Client: This site on biogenesis of lysosome-related organelles complex 1 subunit 5, from Percomorphaceae, is helical and mixes greasy side chains with charged ones. How can a minibinder cover the first kind without stranding the second?

The target is: MDKVIKDVGDIQSRLLDHRPLSMQRREKRGHRESRLLDNLNKSVTETNEQLQNSSSEDIKQQLSDVIARLGAANHVAQRIQQRELQGQQEQQRLKEEVDEEHAKTVGQISAKYNEMKKDLEKLDI

The starting binder is: MLDYFKKMIEEFKKSPDSSSALYGINPIIISLLDMLKNSSPEEAKEILDLLNALVDILEKVKKSN

Predicted structure:
């Protein structure tokens, strides 16, 4: 009897521990990708402002051309990444629904086990 | 340093897939932009040439997808 209670508690604990870890890994990947693009945009903005104030006209023109082309190229990449992230979020949402149902089932088993344990204690008396 | 970036650019030309471009090329662009802030006019022109080459690769990858 005590082994069944421990086994149910162990299963419930492992399910809860794995759920946050899986979601955390997906969020960290998405945040890394977004952070790379944010860092690029910041670097472009800072460099453009600094060179517009202090550089020759030829260098400023070349930088302005590169920035415009880079922005256009990265906009498409951001759209592709957003599509992939949305698919991963849908899978995570479905996994959370399954984990929620599993946790509910484990809770019902635990409650039933406690009732059986009380019944067995009455017989021992 | 810039010779190292030239070699990396040639490698990206060989493997123009969009995921590699974002993760491999964009950090290099950030590094080159940081170098550009403190560069001499001669260094700035060379750095801008490398930036143009990287953007050319990014544009080709985007069009093929």
């Amino acid at each position: 009897m005590d082994k069944v209670i421990k086994d149910v508690g162990d299963i419930q604990s492992r399910l809860l521990d794995h759920r946050p870890l899986s979601m955390q890994r997906r969020e960290k990947r998405g945040h890394r990708e977004s952070r790379l693009l944010d860092n690029l945009n910041k670097s472009v903005t800072e460099t453009n402002e600094q060179l517009q104030n202090s550089s020759s006209e030829d260098i400023k023109q070349q930088l302005s051309d590169v920035i415009a082309r880079l922005g256009a190229a990265n906009h498409v990449a951001q759209r592709i990444q957003q599509r992939e992230l949305q698919g991963q979020q849908e899978q995570q949402r479905l996994k959370e629904e399954v984990d929620e149902e599993h946790a509910k089932t484990v809770g019902q088993i635990s409650a039933k086990y406690n009732e059986m344990k009380k019944d067995l204690e009455k017989l021992d008396i | 340093m810039l010779d190292y970036f030239k070699k990396m650019i040639e490698e990206f030309k060989k493997s123009p897939d969009s995921s590699s471009a974002l993760y491999g090329i964009n950090p290099i662009i950030i590094s080159l932009l940081d170098m550009l802030k403190n560069s001499s006019p001669e260094e700035a022109k060379e750095i801008l040439d490398l930036l143009n080459a990287l953007v050319d690769i990014l544009e080709k990858v985007k069009k093929s997808n």

Consultant: We can compare variants with the working design, the best so far. Every structure and binding effect here is a model prediction, not an experimental finding.

Client: Binder Ile30 lies against target Asn39, Leu40 and Ser43, and binder Asn52 hydrogen-bonds to target Arg69. Does p.Ile30Glu + p.Asn52Ile gain or lose affinity?

Consultant: It loses predicted affinity, and its placement is uncertain. A charge beside target Leu40 or the missing hydrogen bond could be responsible.

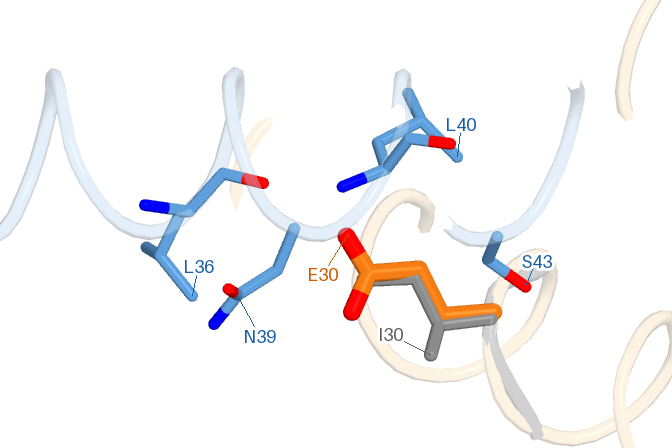
The change p.Ile30Glu is overlaid on the earlier pose, old side chain gray and new orange, with target Leu36, Asn39, Leu40 and Ser43 in blue. In every panel, a dashed line is a polar contact in that particular model; a bond that most other predictions lack is treated as absent in the text.

Client: Binder Met1 and Ser20 have no lasting hold on the target. Does p.Met1Ser + p.Ser20Asp improve binding?

Consultant: Yes, by prediction, so this becomes the working design. Neither new residue makes steady contact, though binder Tyr23 now reaches target Arg32. The contacts offer no clear explanation.

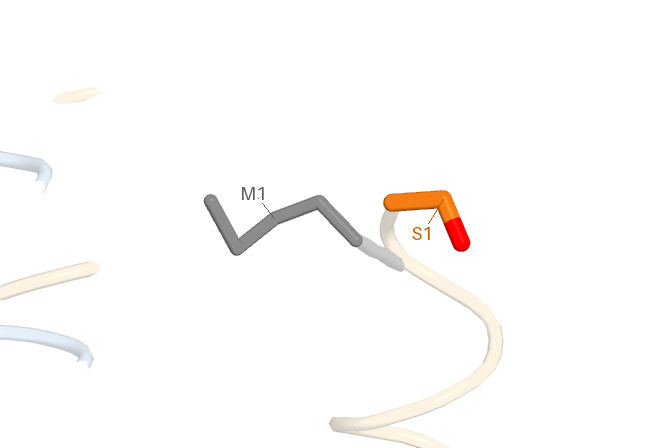
The change p.Met1Ser is shown, with no target residue near enough to draw.

Client: Binder Asn26 grazes target Leu37, Leu40 and Asn74, while binder Lys62 and Asn65 rest on target Val76 and Ile80, respectively. What is the expected effect of p.Asn26Ile + p.Lys62Leu + p.Asn65Gln?

Consultant: It is expected to enhance binding, and all three carry forward. Ile26 meets target Leu36 and Leu40, Leu62 covers target Ala73, Val76 and Ala77, and Gln65 stays on target Ile80. Matching nonpolar surfaces probably outweighs some lost contact with target Thr47 and Leu51.

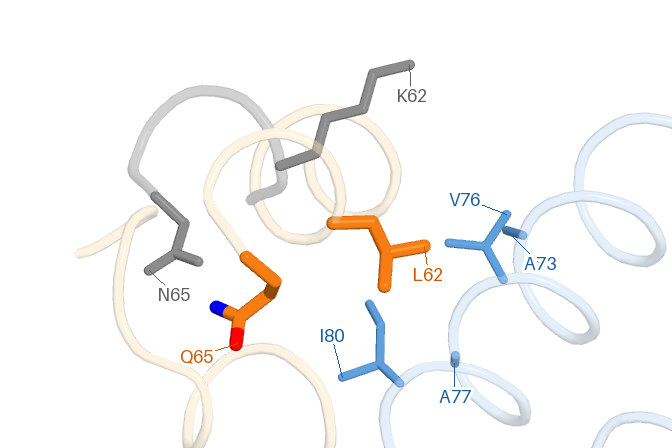
The changes p.Lys62Leu + p.Asn65Gln appear beside target Ala73, Val76, Ala77 and Ile80.

Client: Binder Ile29 touches target Leu70, and binder Leu51 touches target Val66. How does affinity fare with p.Ile29Asp + p.Leu51Arg?

Consultant: Predicted affinity falls sharply, with no reliable docking. Both changes put charge against hydrocarbon, which probably cannot repay the cost of shedding water.

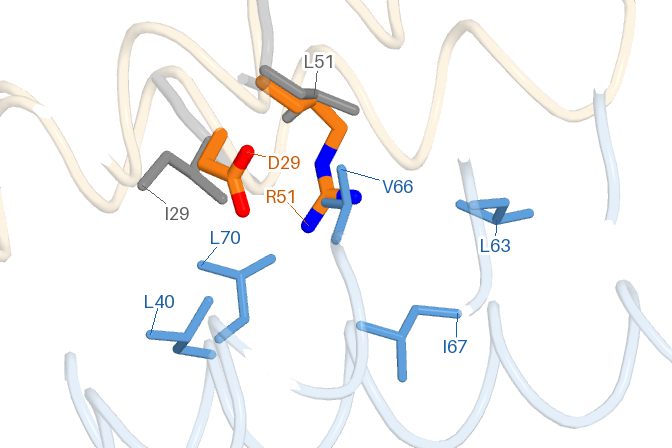
The changes p.Ile29Asp + p.Leu51Arg are overlaid near target Leu40, Val66 and Leu70.

Client: Binder Ser19 hydrogen-bonds to target Arg29, binder Pro27 brushes target Leu36, and binder Leu33 sits on target Ser43 and Thr47. Does p.Ser19Leu + p.Pro27Ala + p.Leu33Val improve binding?

Consultant: No, modelled binding is far worse, and the arrangement is unresolved. Leucine lacks serine's hydroxyl, and valine is shorter and less helix-friendly than leucine; either could matter.

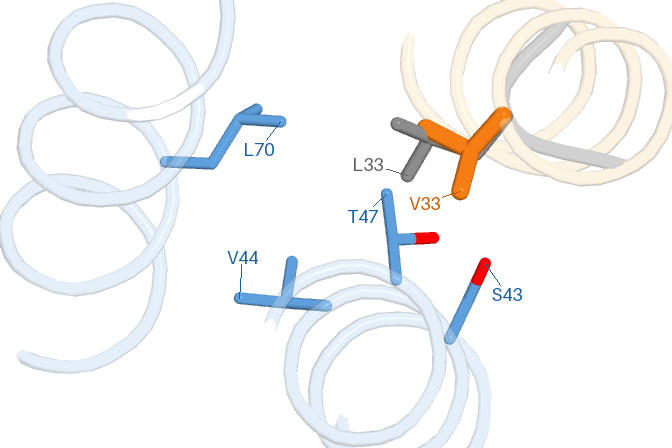
The change p.Leu33Val is overlaid near target Ser43, Val44 and Thr47.

Client: Binder Leu22 has no regular target partner, and binder Pro27 only skims target Leu36. What should I expect from p.Leu22Ala + p.Pro27Ile?

Consultant: Binding is expected to strengthen, and both join the working design. Ala22 still lacks a partner, but Ile27 settles on target Leu36. Binder Leu33 regains a backbone hydrogen bond to target Thr47, and binder Leu36 returns to target Thr47 and Leu51. Replacing proline may steady the helix while adding greasy surface.

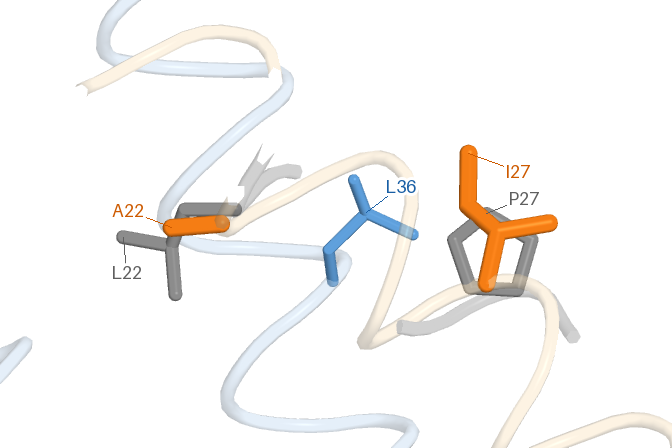
The changes p.Leu22Ala + p.Pro27Ile appear with target Leu36.

Client: Binder Leu48 nestles against target Ile59, Gln62 and Leu63, and binder Asn52 bonds to target Arg69. Does p.Leu48Arg + p.Asn52Ser gain or lose affinity?

Consultant: It loses heavily in the prediction. Arg48 hydrogen-bonds to target Gln62 and touches target Leu63 and Val66, but leaves target Ile59. Ser52 hardly reaches target Arg69. The new bond apparently cannot offset those losses.

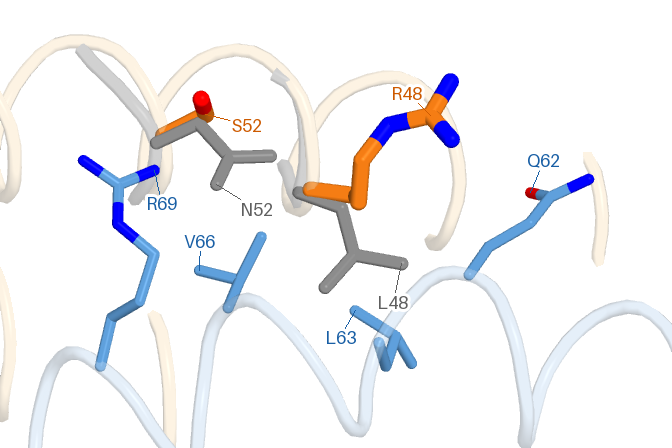
The changes p.Leu48Arg + p.Asn52Ser appear beside target Gln62, Leu63, Val66 and Arg69.

Client: Binder Leu62 now spans target Ala73, Val76, Ala77 and Ile80, and binder Gln65 has a backbone hydrogen bond with target Arg83. Does p.Leu62Val + p.Gln65Asn help?

Consultant: No, predicted binding is much worse. Val62 keeps only target Val76, and Asn65 loses the bond, just brushing target Ile80. Shorter side chains seem to fall short here.

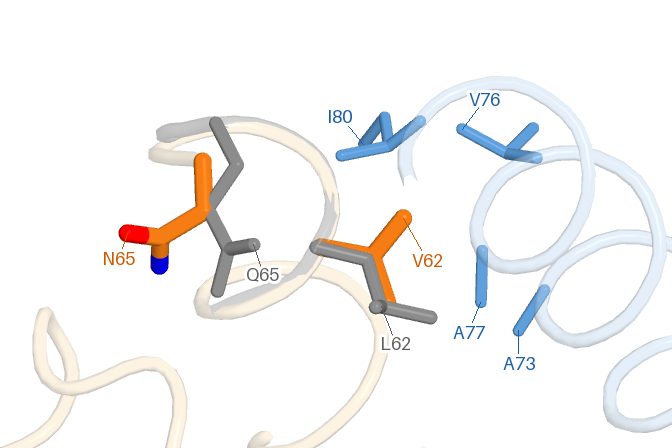
The changes p.Leu62Val + p.Gln65Asn face target Ala73, Val76, Ala77 and Ile80.

Client: Binder Tyr23 lies along target Glu33, Leu36 and Leu37; binder Ile29 meets target Leu70, and binder Asn52 target Arg69. What is expected of p.Tyr23Arg + p.Ile29Tyr + p.Asn52Asp?

Consultant: It is expected to diminish binding greatly, and no dependable pose emerges. Aspartate could in principle pair with arginine, but losing the ring at 23 or crowding position 29 may dominate.

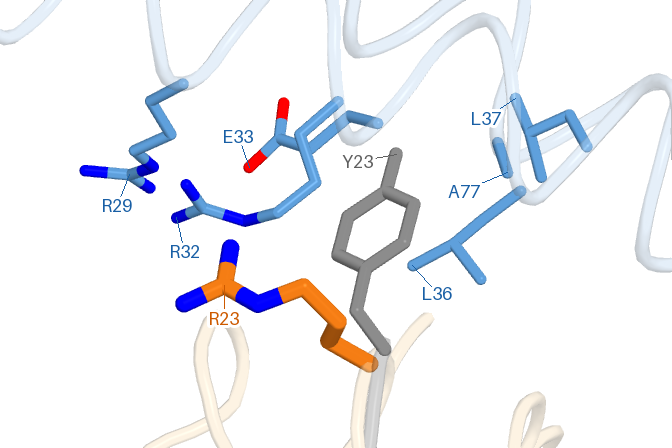
The change p.Tyr23Arg is overlaid near target Glu33, Leu36 and Leu37.

Client: Binder Asp34 grazes target Ser43, and binder Leu36 contacts target Thr47 and Leu51. Which way does affinity go with p.Asp34Leu + p.Leu36Ile?

Consultant: Computed affinity drops. Leu34 finds no stable partner, Ile36 shifts to target Leu63, and binder Leu33 loses target Val44 and its bond to target Thr47. Isoleucine's earlier branching may unsettle this stretch.

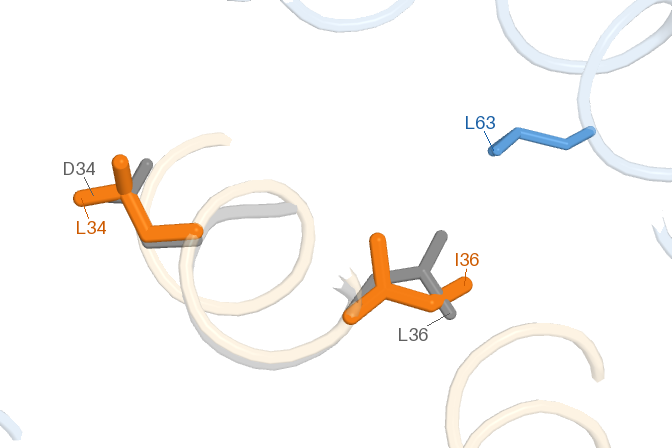
The changes p.Asp34Leu + p.Leu36Ile appear with target Leu63.

Client: Binder Leu33 contacts target Ser43, Val44 and Thr47, with that backbone bond, and binder Asn52 bonds to target Arg69. Does p.Leu33Ile + p.Asn52Arg improve binding?

Consultant: No, it worsens modelled binding. Ile33 keeps the same contacts, while Arg52 bonds to target Gln62 instead. That suggests the loss of Arg69 as its partner matters, though the changes are not separated.

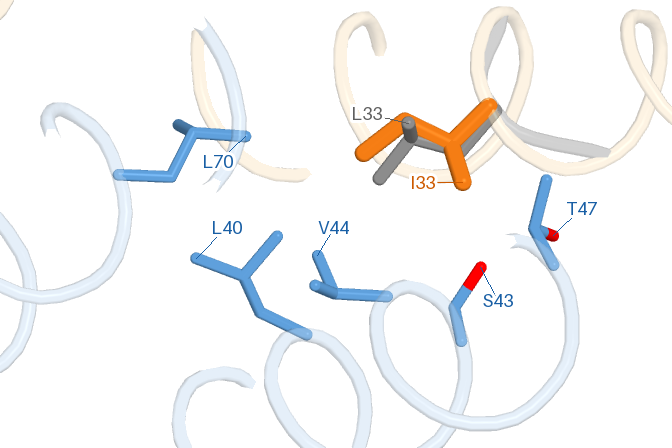
The change p.Leu33Ile appears beside target Ser43, Val44 and Thr47.

Client: Binder Leu58 rests on target Ala73, and binder Gln65 has its backbone bond with target Arg83. What is the expected effect of p.Leu58Tyr + p.Gln65Met?

Consultant: Weaker binding is expected. Tyr58 keeps target Ala73 and adds a hydrogen bond to target Asn74; Met65 lies on target Ile80 without the Arg83 bond. The ring's bulk or that lost bond may cost more than is gained.

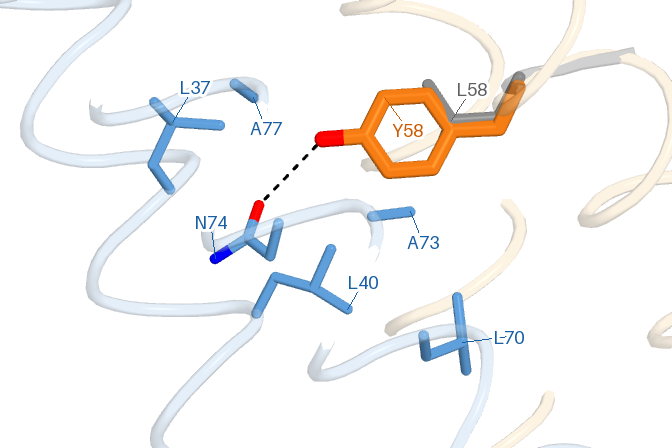
The change p.Leu58Tyr appears near target Leu70, Ala73 and Asn74.

Client: Binder Ile29 touches target Leu70, and binder Leu62 covers target Ala73, Val76, Ala77 and Ile80. Does p.Ile29Ala + p.Leu62Val gain or lose affinity?

Consultant: It loses a great deal of predicted affinity. Ala29 still meets target Leu70, but Val62 retains only target Val76 and Ala77. The interface also loosens around target Thr47 and Leu51. Both smaller residues probably leave space unfilled.

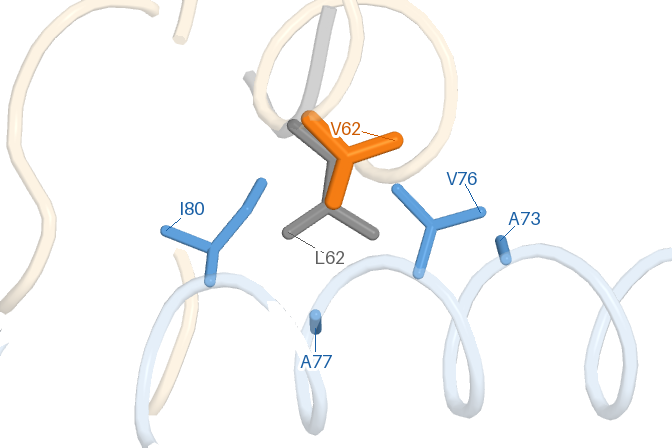
The change p.Leu62Val faces target Ala73, Val76, Ala77 and Ile80.

Client: Binder Ile27 leans on target Leu36, and binder Asp56 forms a salt bridge with target Arg69. Does p.Ile27Glu + p.Asp56Ser improve binding?

Consultant: No, it is roughly neutral in the prediction, so the working design stands. Glu27 keeps target Leu36 and forms a salt bridge with target Arg32, while Ser56 hydrogen-bonds to target Arg69. The bridge gained may balance the bridge lost.

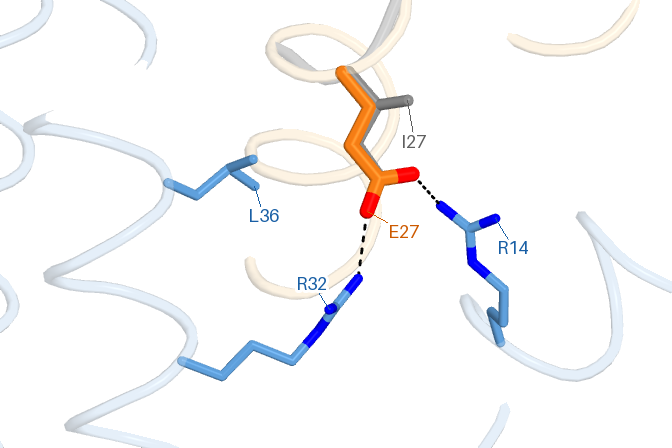
The change p.Ile27Glu appears with target Arg14, Arg32 and Leu36.

Client: Binder Leu36 meets target Thr47 and Leu51, and binder Leu48 meets target Ile59, Gln62 and Leu63. What is expected of p.Leu36Lys + p.Leu48Tyr?

Consultant: It is expected to diminish binding. Lys36 moves to target Leu63, and Tyr48 trades target Ile59 for Val66. As in earlier variants at these positions, the original partners slip away, suggesting that leucine's shape fits better.

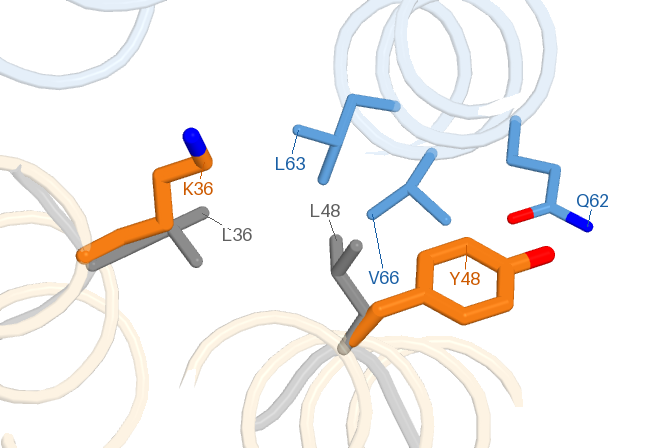
The changes p.Leu36Lys + p.Leu48Tyr appear beside target Gln62, Leu63 and Val66.

Client: Binder Asn38 skims target Gln50, binder Val55 contacts target Arg69 and Leu70, and binder Leu58 touches target Ala73. What happens to affinity with p.Asn38Ser + p.Val55Ala + p.Leu58Lys?

Consultant: Modelled affinity falls steeply. Ser38 has no firm contact, Ala55 loses target Leu70, and Lys58 remains on target Ala73. Thinner packing and a charge beside nonpolar surface are plausible causes.

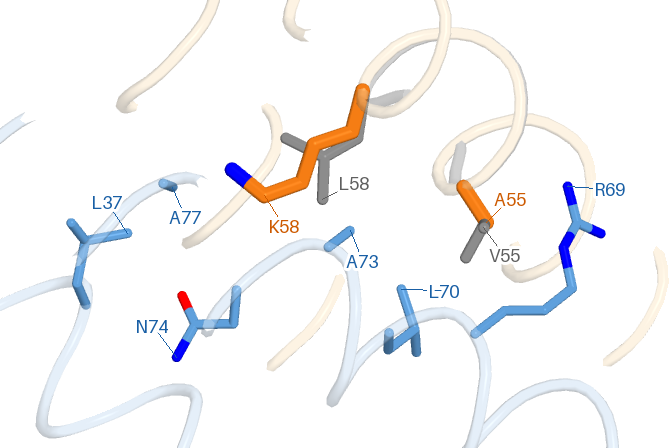
The changes p.Val55Ala + p.Leu58Lys appear near target Arg69, Leu70 and Ala73.

Client: Binder Tyr23 covers target Glu33, Leu36 and Leu37. Binder Lys37 lies along target Thr47 and Gln50 and pairs with target Glu46, while binder Glu59 pairs with target Arg69. Does p.Tyr23Phe + p.Lys37Leu + p.Glu59Arg help?

Consultant: No, predicted binding is far worse, with no trustworthy placement. Both salt bridges become impossible and Arg59 may repel target Arg69. The tyrosine hydroxyl's contribution cannot be separated out.

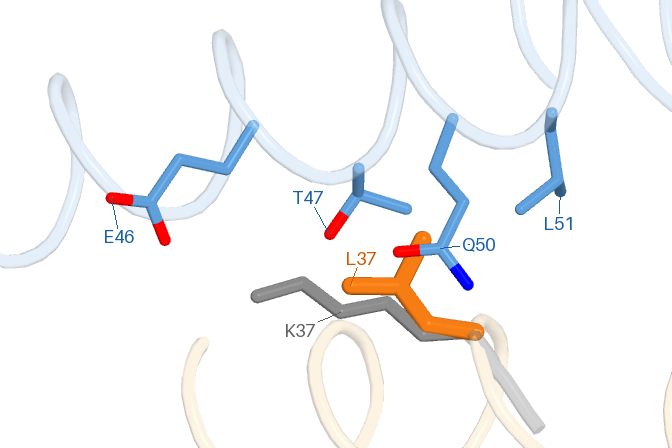
The change p.Lys37Leu is overlaid near target Glu46, Thr47, Gln50 and Leu51.

Client: Which design comes out best?

Consultant: The one carrying p.Met1Ser + p.Ser20Asp + p.Leu22Ala + p.Asn26Ile + p.Pro27Ile + p.Lys62Leu + p.Asn65Gln. It is predicted to bind far better than the start, with a confidently modelled interface.

Its sequence is: SLDYFKKMIEEFKKSPDSSDAAYGIIIIIISLLDMLKNSSPEEAKEILDLLNALVDILEKVLKSQ

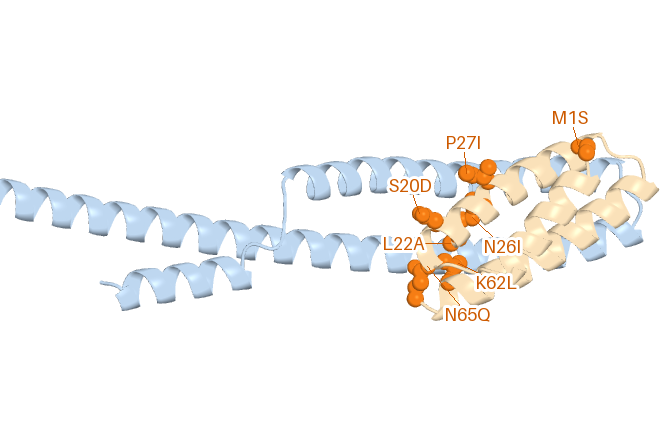
The final complex shows the target in pale blue, the binder in pale orange and side chains that differ from the start as orange spheres.

Client: So what does this target want from a binder?

Consultant: The predictions favor continuous nonpolar packing from two helices, although the changes came in groups and individual credit is inferred. In one, binder Tyr23, Ile26, Ile27, Ile29 and Ile30 cover target Leu36, Leu37, Leu40 and Leu70, while binder Leu33 and Leu36 hold the region around target Thr47. In the other, binder Leu48, Leu51, Val55, Leu58 and Leu62 track the target from Ile59 to Ile80.

They also favor matched polar partners: binder Ser19 for target Arg29, binder Lys37 for target Glu46, binder Asn52, Asp56 and Glu59 for target Arg69, and binder Gln65 by target Arg83. Binder positions 27 and 56 appear more tolerant, at least when changed together. The predictions argue against shortening the packing residues, putting charge against the greasy core, or placing positive charge opposite target Arg69.